# Edits to a nanobody against a Cytophagales cell division protein

The target is a protein involved in cell division, from Cytophagales; the sequence may be one domain of it.

Target sequence: MMEKQEVLQLHERLNERFFGASGLRDERALEAALARPLASFGGDELYPGPLEKAAALAESLTKNHPFVEGNMRTAYVLMRLQLLEAGLDLSAGEEERQQLMLALATSRMHYSQLLAWLQQHTKRAP

Starting nanobody, numbered sequentially along the chain: QVQLVESGGGLVQPGRSLRLSCAASGYTSGAALWAWYRQAPGKQRELVASIVGDRYTYYADSVKGRFTISRDNGKNTVYLQMNSLKPEDTAVYYCNVDFNDYWGQGTQVTVSS

The predicted pose of the binder on its target:
Amino acid sequence: MMEKQEVLQLHERLNERFFGASGLRDERALEAALARPLASFGGDELYPGPLEKAAALAESLTKNHPFVEGNMRTAYVLMRLQLLEAGLDLSAGEEERQQLMLALATSRMHYSQLLAWLQQHTKRAP
Amino acid sequence: QVQLVESGGGLVQPGRSLRLSCAASGYTSGAALWAWYRQAPGKQRELVASIVGDRYTYYADSVKGRFTISRDNGKNTVYLQMNSLKPEDTAVYYCNVDFNDYWGQGTQVTVSS
């Protein structure tokens, strides 16, 4: 899992320019989104597997809207990196990936829907 | 738009090395993530290696220990150093930035006796 400063650097590079005053709109919203996949209750992880963690991360980044712009793109890239660190990658075609990115950009996909989508469109990374 | 130009491929004998280069244009501050993919005849394009920033790297199991991805911080360029090449590495190699769906023409690598 990338740390906050590394996520900020990634976001800046993905978003070649800042929109308005800065790229970061709400630092606490970013910290909350990055913390969610690691959340536990009573010693048990709420998001125990790599698909659960990736879905939680992507939903929280798009829902919490921590950046002025580029929240969907940052969420998508971080989700894919989370999967790769676990030896997984997307198996979806270009059209399916574009539809996912649109759903993330419009915040129309809840955690459970995103998890179900990942379960159907993820394979072992070669 | 981002434009990607791969180079450095060729025909080599097994056990030899090649170094691939990829230049990206249309980015002002450089790509956040670089990746190399390859596509062998009759197969789907597969991820070979990726790098985020200067240090977060991924390698496919089939190339671990033999291939090294690196980037030039002052140039919008990524490299793939391919050592101990095997016939199974024969493919067209493509670079990619930020997981986008735009692809260049690629560079052919052929490893053959």

Both the structures and the binding effects described here are computed, not measured, and any of them could be wrong.

## S50T

The starting nanobody is the first template, the design each edit is judged against. Its S50, in CDR2, only grazes the target's L84. S50T: keep or toss, binding-wise?

Prediction: Keep; binding improves. T50 now rests against L84, and the binder's V52 also picks up the target's M2. The likely reason is threonine's extra methyl group, which gives a greasy leucine more to sit against. T50 joins the template.

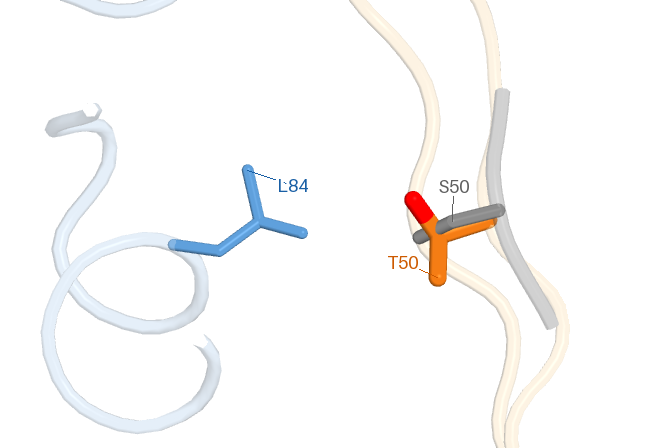
Close-up of S50T, with the old side chain in gray, the new one in orange and the target's L84 in blue. Dashes in these pictures mark polar contacts in a single prediction; some don't hold up in repeat predictions, and the text doesn't count them.

## T28I

T28 lies in CDR1, where it makes slight contact with the target's E16. Could you kindly advise me whether T28I weakens or strengthens the grip of this binder on the target?

Prediction: It weakens it, and by a wide margin. The model finds no pose it can trust for this candidate, so there are no new contacts to read. One plausible factor is polarity: isoleucine swaps a hydroxyl for pure hydrocarbon beside a charged glutamate. The template keeps T28.

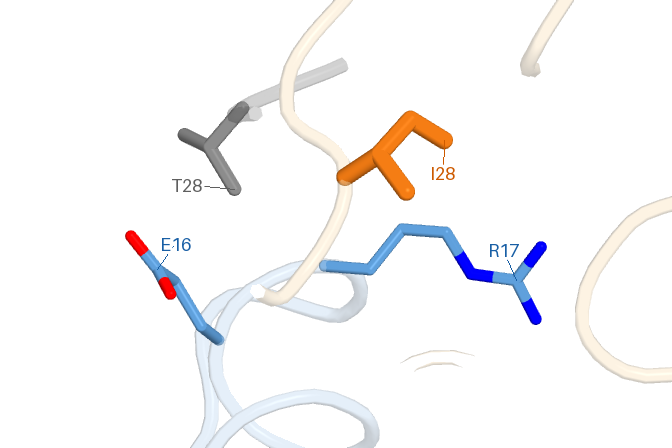
Close-up of T28I, the variant laid onto the earlier design's pose, with the target's E16 and R17.

## G30Q

G30, also in CDR1, has no side chain to offer and sits at the margin of the target's R13. My supervisor asked me to check this, so I would be grateful for your help: is the G30Q version a better binder than the template?

Prediction: No, they're on par. Q30 is still only marginally in touch with R13. Elsewhere, the backbone of the binder's D98 gains a hydrogen bond to the target's R73, with no predicted benefit overall. The longer polar side chain seems to be tolerated here rather than used. The template stays as it was.

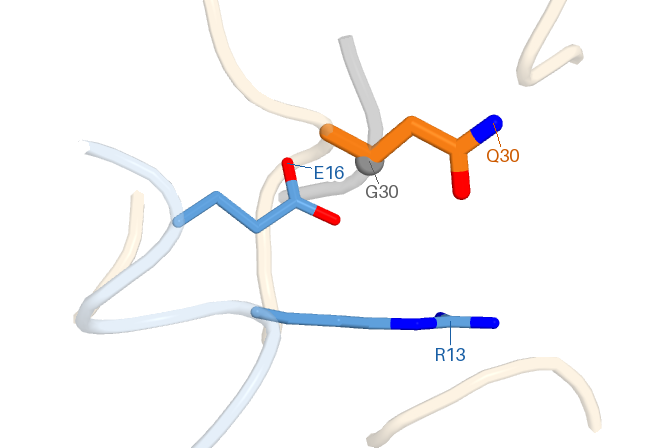
Close-up of G30Q, with the target's R13 and E16.

## A32I

A32 is a small CDR1 residue tucked against the target's L10, R13 and L14. Does the binder bind the target better with A32I?

Prediction: No, much worse. No reliable pose emerges for the candidate. Isoleucine is greasy enough for the two leucines, so size is the likelier problem: a spot filled by alanine may have no room for a larger, branched side chain. That is an inference, since there is no dependable complex to inspect. A32 remains in the template.

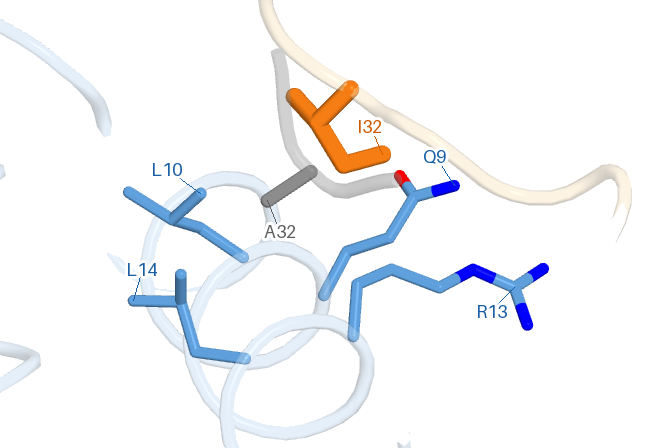
Close-up of A32I, with the target's Q9, L10, R13 and L14.

## V52I

V52, in CDR2, nestles against the target's M2 and L81, two hydrophobic residues. The edit adds a single carbon. What happens to binding if we go with V52I?

Prediction: Binding gets much weaker. Again the model offers no pose worth trusting. Hydrophobic character is preserved, so polarity cannot be the explanation; a tight fit around V52 might be, but the contacts do not show it. The template keeps valine.

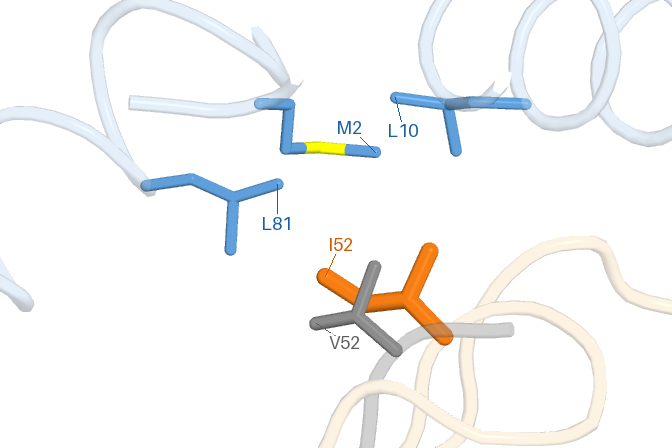
Close-up of V52I, with the target's M2, L10 and L81.

## Y58E

Y58, in CDR2, lays its aromatic ring against the target's L84 and E85. The edit replaces that ring with a shorter, negatively charged side chain. Y58E: keep or toss, binding-wise?

Prediction: Toss; binding worsens greatly. The candidate has no convincing pose. The swap gives up a large greasy surface next to L84 and brings a negative charge towards E85, which is also negative. Either change would be expected to hurt. Y58 stays in the template.

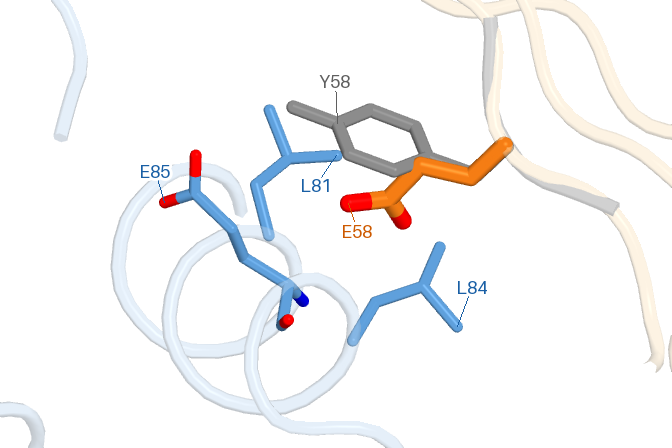
Close-up of Y58E, the variant laid onto the earlier design's pose, with the target's L81, L84 and E85.

## T50W

This edit returns to position 50, where the template's T50 sits against the target's L84. Could you kindly advise me whether T50W weakens or strengthens the grip of this binder on the target?

Prediction: It weakens it, severely. No confident complex is predicted. Tryptophan is hydrophobic and could in principle suit a leucine, but it is far bulkier than threonine, so crowding is the likely trouble. Position 50 appears to welcome a small gain in size and not a big one. T50 is retained.

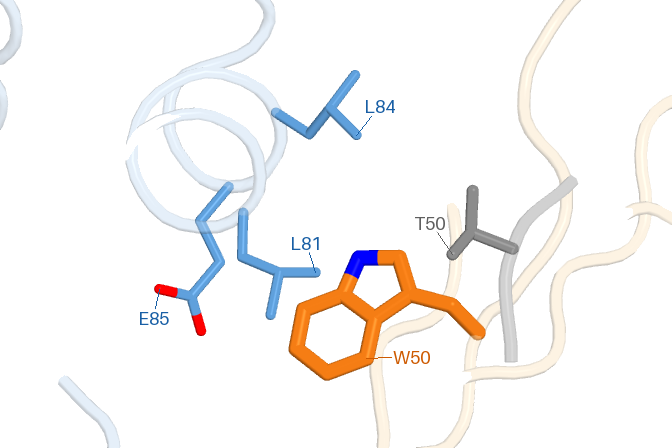
Close-up of T50W, with the target's L81, L84 and E85.

## G30D

Back at G30, at the fringe of the target's R13, the edit introduces a negative charge near a positive one. My supervisor asked me to check this too, so I would be grateful for your help: is the G30D version a better binder than the template?

Prediction: No, they're on par. D30 remains at the fringe of R13, and no salt bridge forms in the model. Opposite charges help only when they come close enough to pair, which may be why nothing is gained. The template keeps glycine.

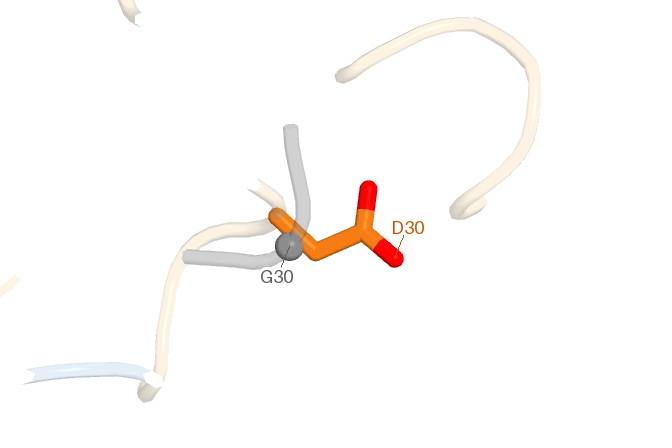
Close-up of G30D; no target residue is close enough to be drawn.

## S29R

S29, in CDR1, has a faint contact with the target's E16. The edit offers that glutamate a long, positively charged partner. Does the binder bind the target better with S29R?

Prediction: No, about the same. R29 does settle against E16, a fuller contact than serine made, yet the predicted binding does not move. The contacts do not explain why the extra touch earns nothing. S29 stays.

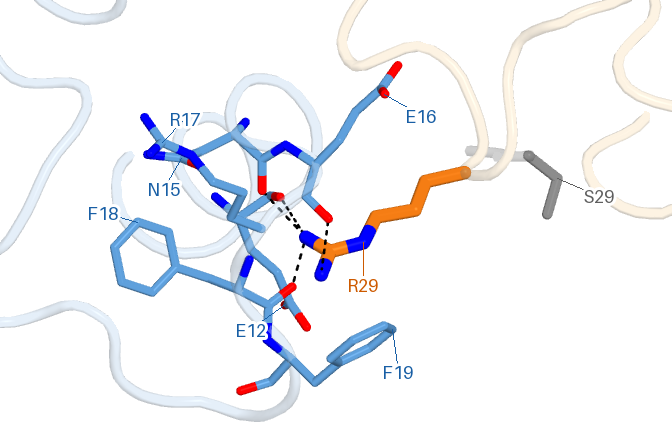
Close-up of S29R, with the target's E12, N15, E16, R17, F18 and F19.

## A31P

A31, in CDR1, comes only slightly within reach of the target's R13. The edit puts in proline, the residue with the most restricted backbone. What happens to binding if we go with A31P?

Prediction: It improves. P31 itself touches R13 no more than alanine did. The changes are around it: the backbones of the binder's T28 and S29 now hydrogen-bond to the target's E16, and A60 of the binder meets P126. Proline's stiffness may help hold the loop in a favorable shape, though this is only an inference. P31 joins the template.

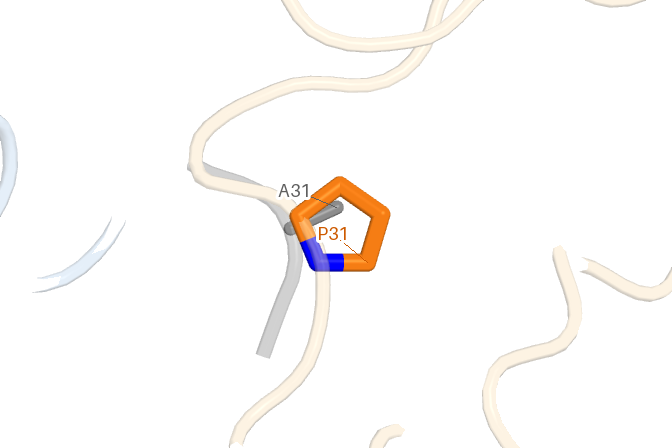
Close-up of A31P; no target residue is close enough to be drawn.

## G30K

In the new template, G30 lies lightly against the target's R13 and E16. The edit brings in a long, positively charged side chain. G30K: keep or toss, binding-wise?

Prediction: Toss; binding worsens by a large margin. K30 ends up near R13, positive beside positive, and the backbone hydrogen bonds from T28 and S29 to E16 disappear. A new hydrogen bond from the binder's Q44 to the target's K123 does not make up for it. Charge repulsion is the likely cause, as neutral glutamine and negative aspartate were both tolerated here. The template is unchanged.

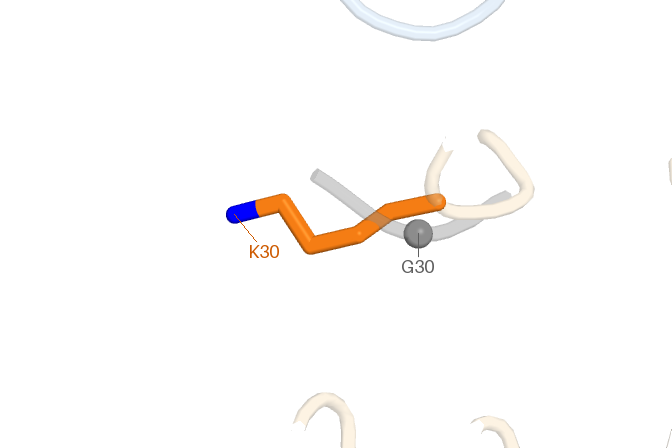
Close-up of G30K; no target residue is close enough to be drawn.

## P31W

The template's P31 has only a light brush with the target's R13. Could you kindly advise me whether P31W weakens or strengthens the grip of this binder on the target?

Prediction: It weakens it, heavily. The model cannot place this candidate with confidence. The edit removes proline's rigidity and adds a very large ring system at the same time, so either could be responsible. P31 is kept.

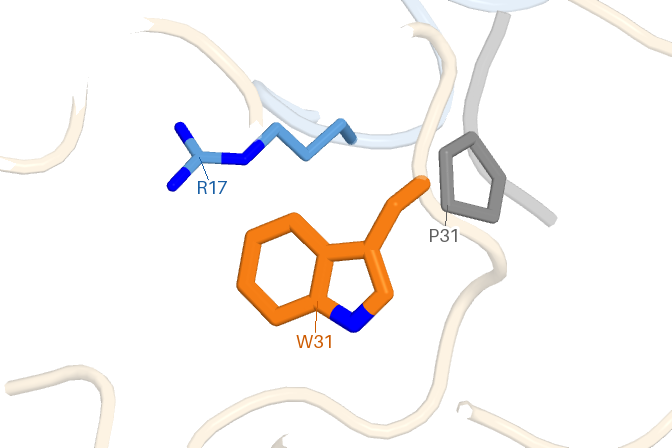
Close-up of P31W, with the target's R17.

## D98Y

D98, in CDR3, sits against the target's L14, and its backbone hydrogen-bonds to R73. The edit trades a small negative side chain for a large aromatic one with a hydroxyl. My supervisor is asking once more, so I would be grateful for your help: is the D98Y version a better binder than the template?

Prediction: Yes, it's the better binder. Y98 covers both L10 and L14, and its side chain hydrogen-bonds to the backbone of R13 and L14. The binder's Y27 also gains contact with E16, while A32 loses L14 and F99 loses V77. Tyrosine probably suits this spot because it is both greasy and able to hydrogen-bond. Y98 joins the template.

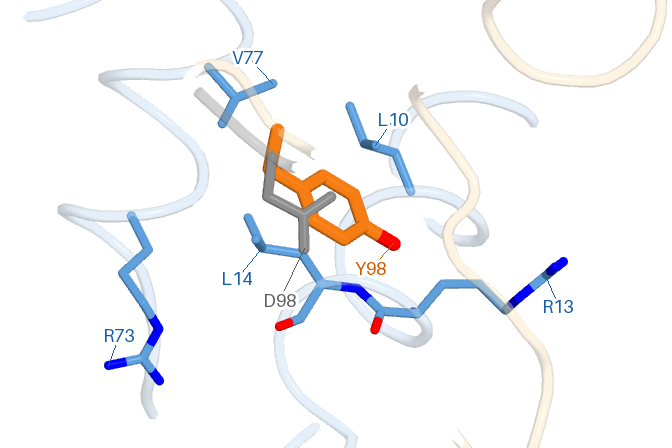
Close-up of D98Y, with the target's L10, R13, L14, R73 and V77.

## T28I, on the newer template

T28 now has a backbone hydrogen bond to the target's E16, so the edit is worth asking about afresh. Does the binder bind the target better with T28I?

Prediction: No, much worse. This time there is a pose to read, and it has shifted. I28 barely reaches the target's R17, and the bond to E16 is gone. So are the contacts of Y27 with E16 and A32 with L10, and the hydrogen bond from Y58 to the backbone of P126. A greasy side chain beside charged residues again looks like a poor match. T28 stays.

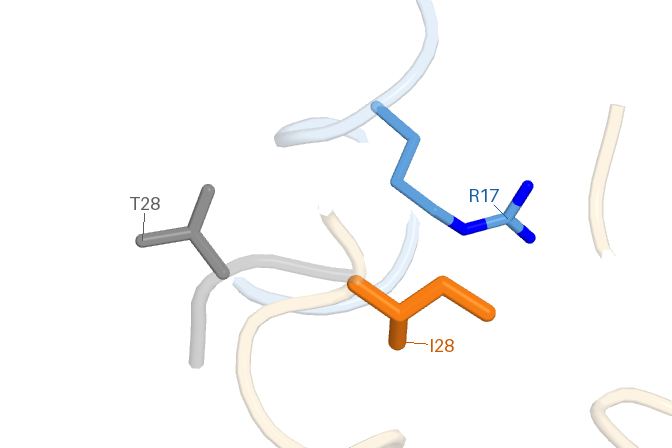
Close-up of T28I, the old binder laid onto the new pose, with the target's R17.

## T28L

Leucine is as hydrophobic as isoleucine but branches further from the backbone. The starting point is the same: T28, with its backbone bonded to the target's E16. What happens to binding if we go with T28L?

Prediction: Binding gets much weaker. L28 keeps the backbone hydrogen bond and adds side-chain contact with E16, but V2 and Y27 of the binder let go of R17, and Y58 loses its bond to the backbone of P126. Keeping the local bond is evidently not enough; as with isoleucine, a greasy side chain seems out of place here. The template holds.

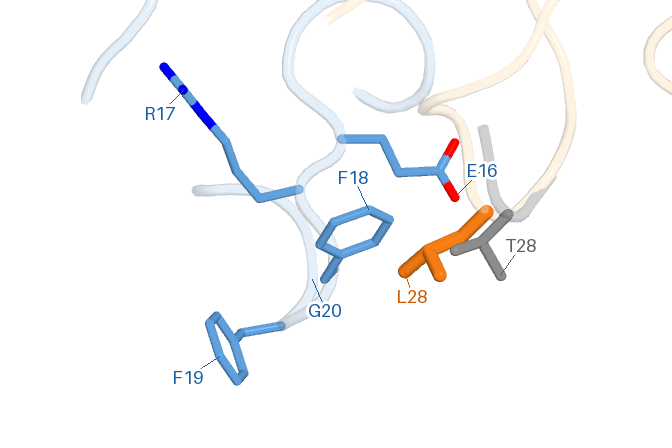
Close-up of T28L, with the target's E16, R17, F18, F19 and G20.

## N100S

N100, in CDR3, has no lasting contact with the target. N100S: keep or toss, binding-wise?

Prediction: Either. Binding is essentially unaffected. S100 makes no lasting contact either. Around E16, T28 gains a side-chain hydrogen bond while S29 loses one and Y27 drops its contact. A swap between two polar residues away from the target would be expected to matter little. The template keeps N100.

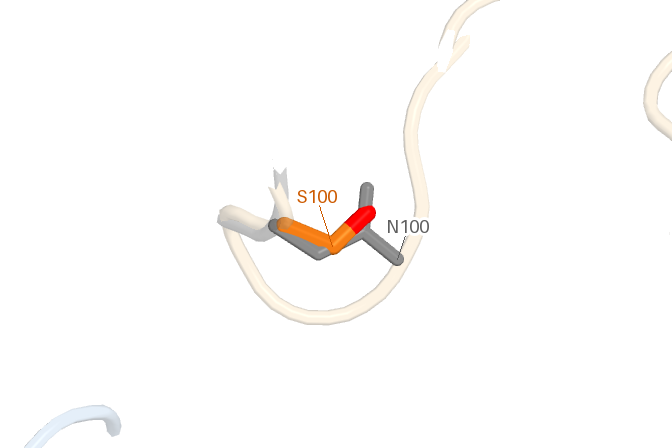
Close-up of N100S; no target residue is close enough to be drawn.

## S50T, A31P and D98Y together

Which design comes out best overall? Prediction: the one carrying these three edits, expected to bind far better than the starting nanobody.

Final nanobody: QVQLVESGGGLVQPGRSLRLSCAASGYTSGPALWAWYRQAPGKQRELVATIVGDRYTYYADSVKGRFTISRDNGKNTVYLQMNSLKPEDTAVYYCNVYFNDYWGQGTQVTVSS

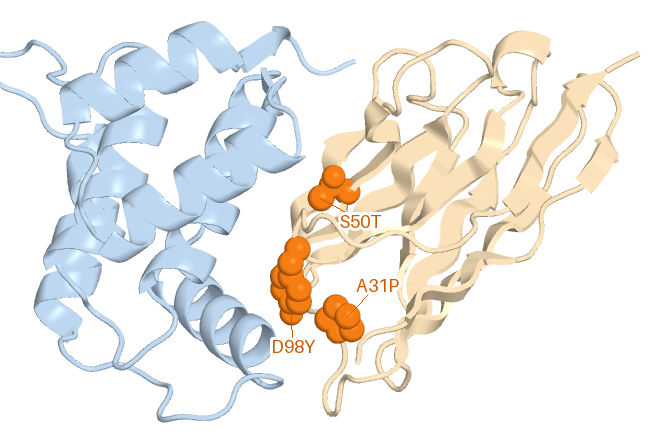
The whole final complex, target in pale blue and binder in pale orange, with the side chains that differ from the start as orange spheres.

## What does this target want from a binder?

The predictions favor a binder that covers the target's hydrophobic helix residues and respects the charges around them. At position 98, a tyrosine that reaches L10 and L14 and bonds to nearby backbone is preferred to aspartate. Y58 should stay aromatic rather than turn acidic, given L84 close by. Position 50 favors threonine over both serine and tryptophan. A32 and V52 look best left small, since even modest enlargement is predicted to be costly.

In CDR1, T28 should stay polar: isoleucine and leucine both fare badly near E16 and R17. Position 31 favors proline over alanine and tryptophan. Position 30 accepts glycine, glutamine or aspartate, but not lysine, which sits too near R13. Untested but present in the final model are salt bridges from the binder's R55 to E6 and D101 to R97, both sensible to preserve.

Above all, avoid bulk where the fit is already close, greasy side chains beside E16, and positive charge next to R13. A new contact is no guarantee of a gain, as S29R shows.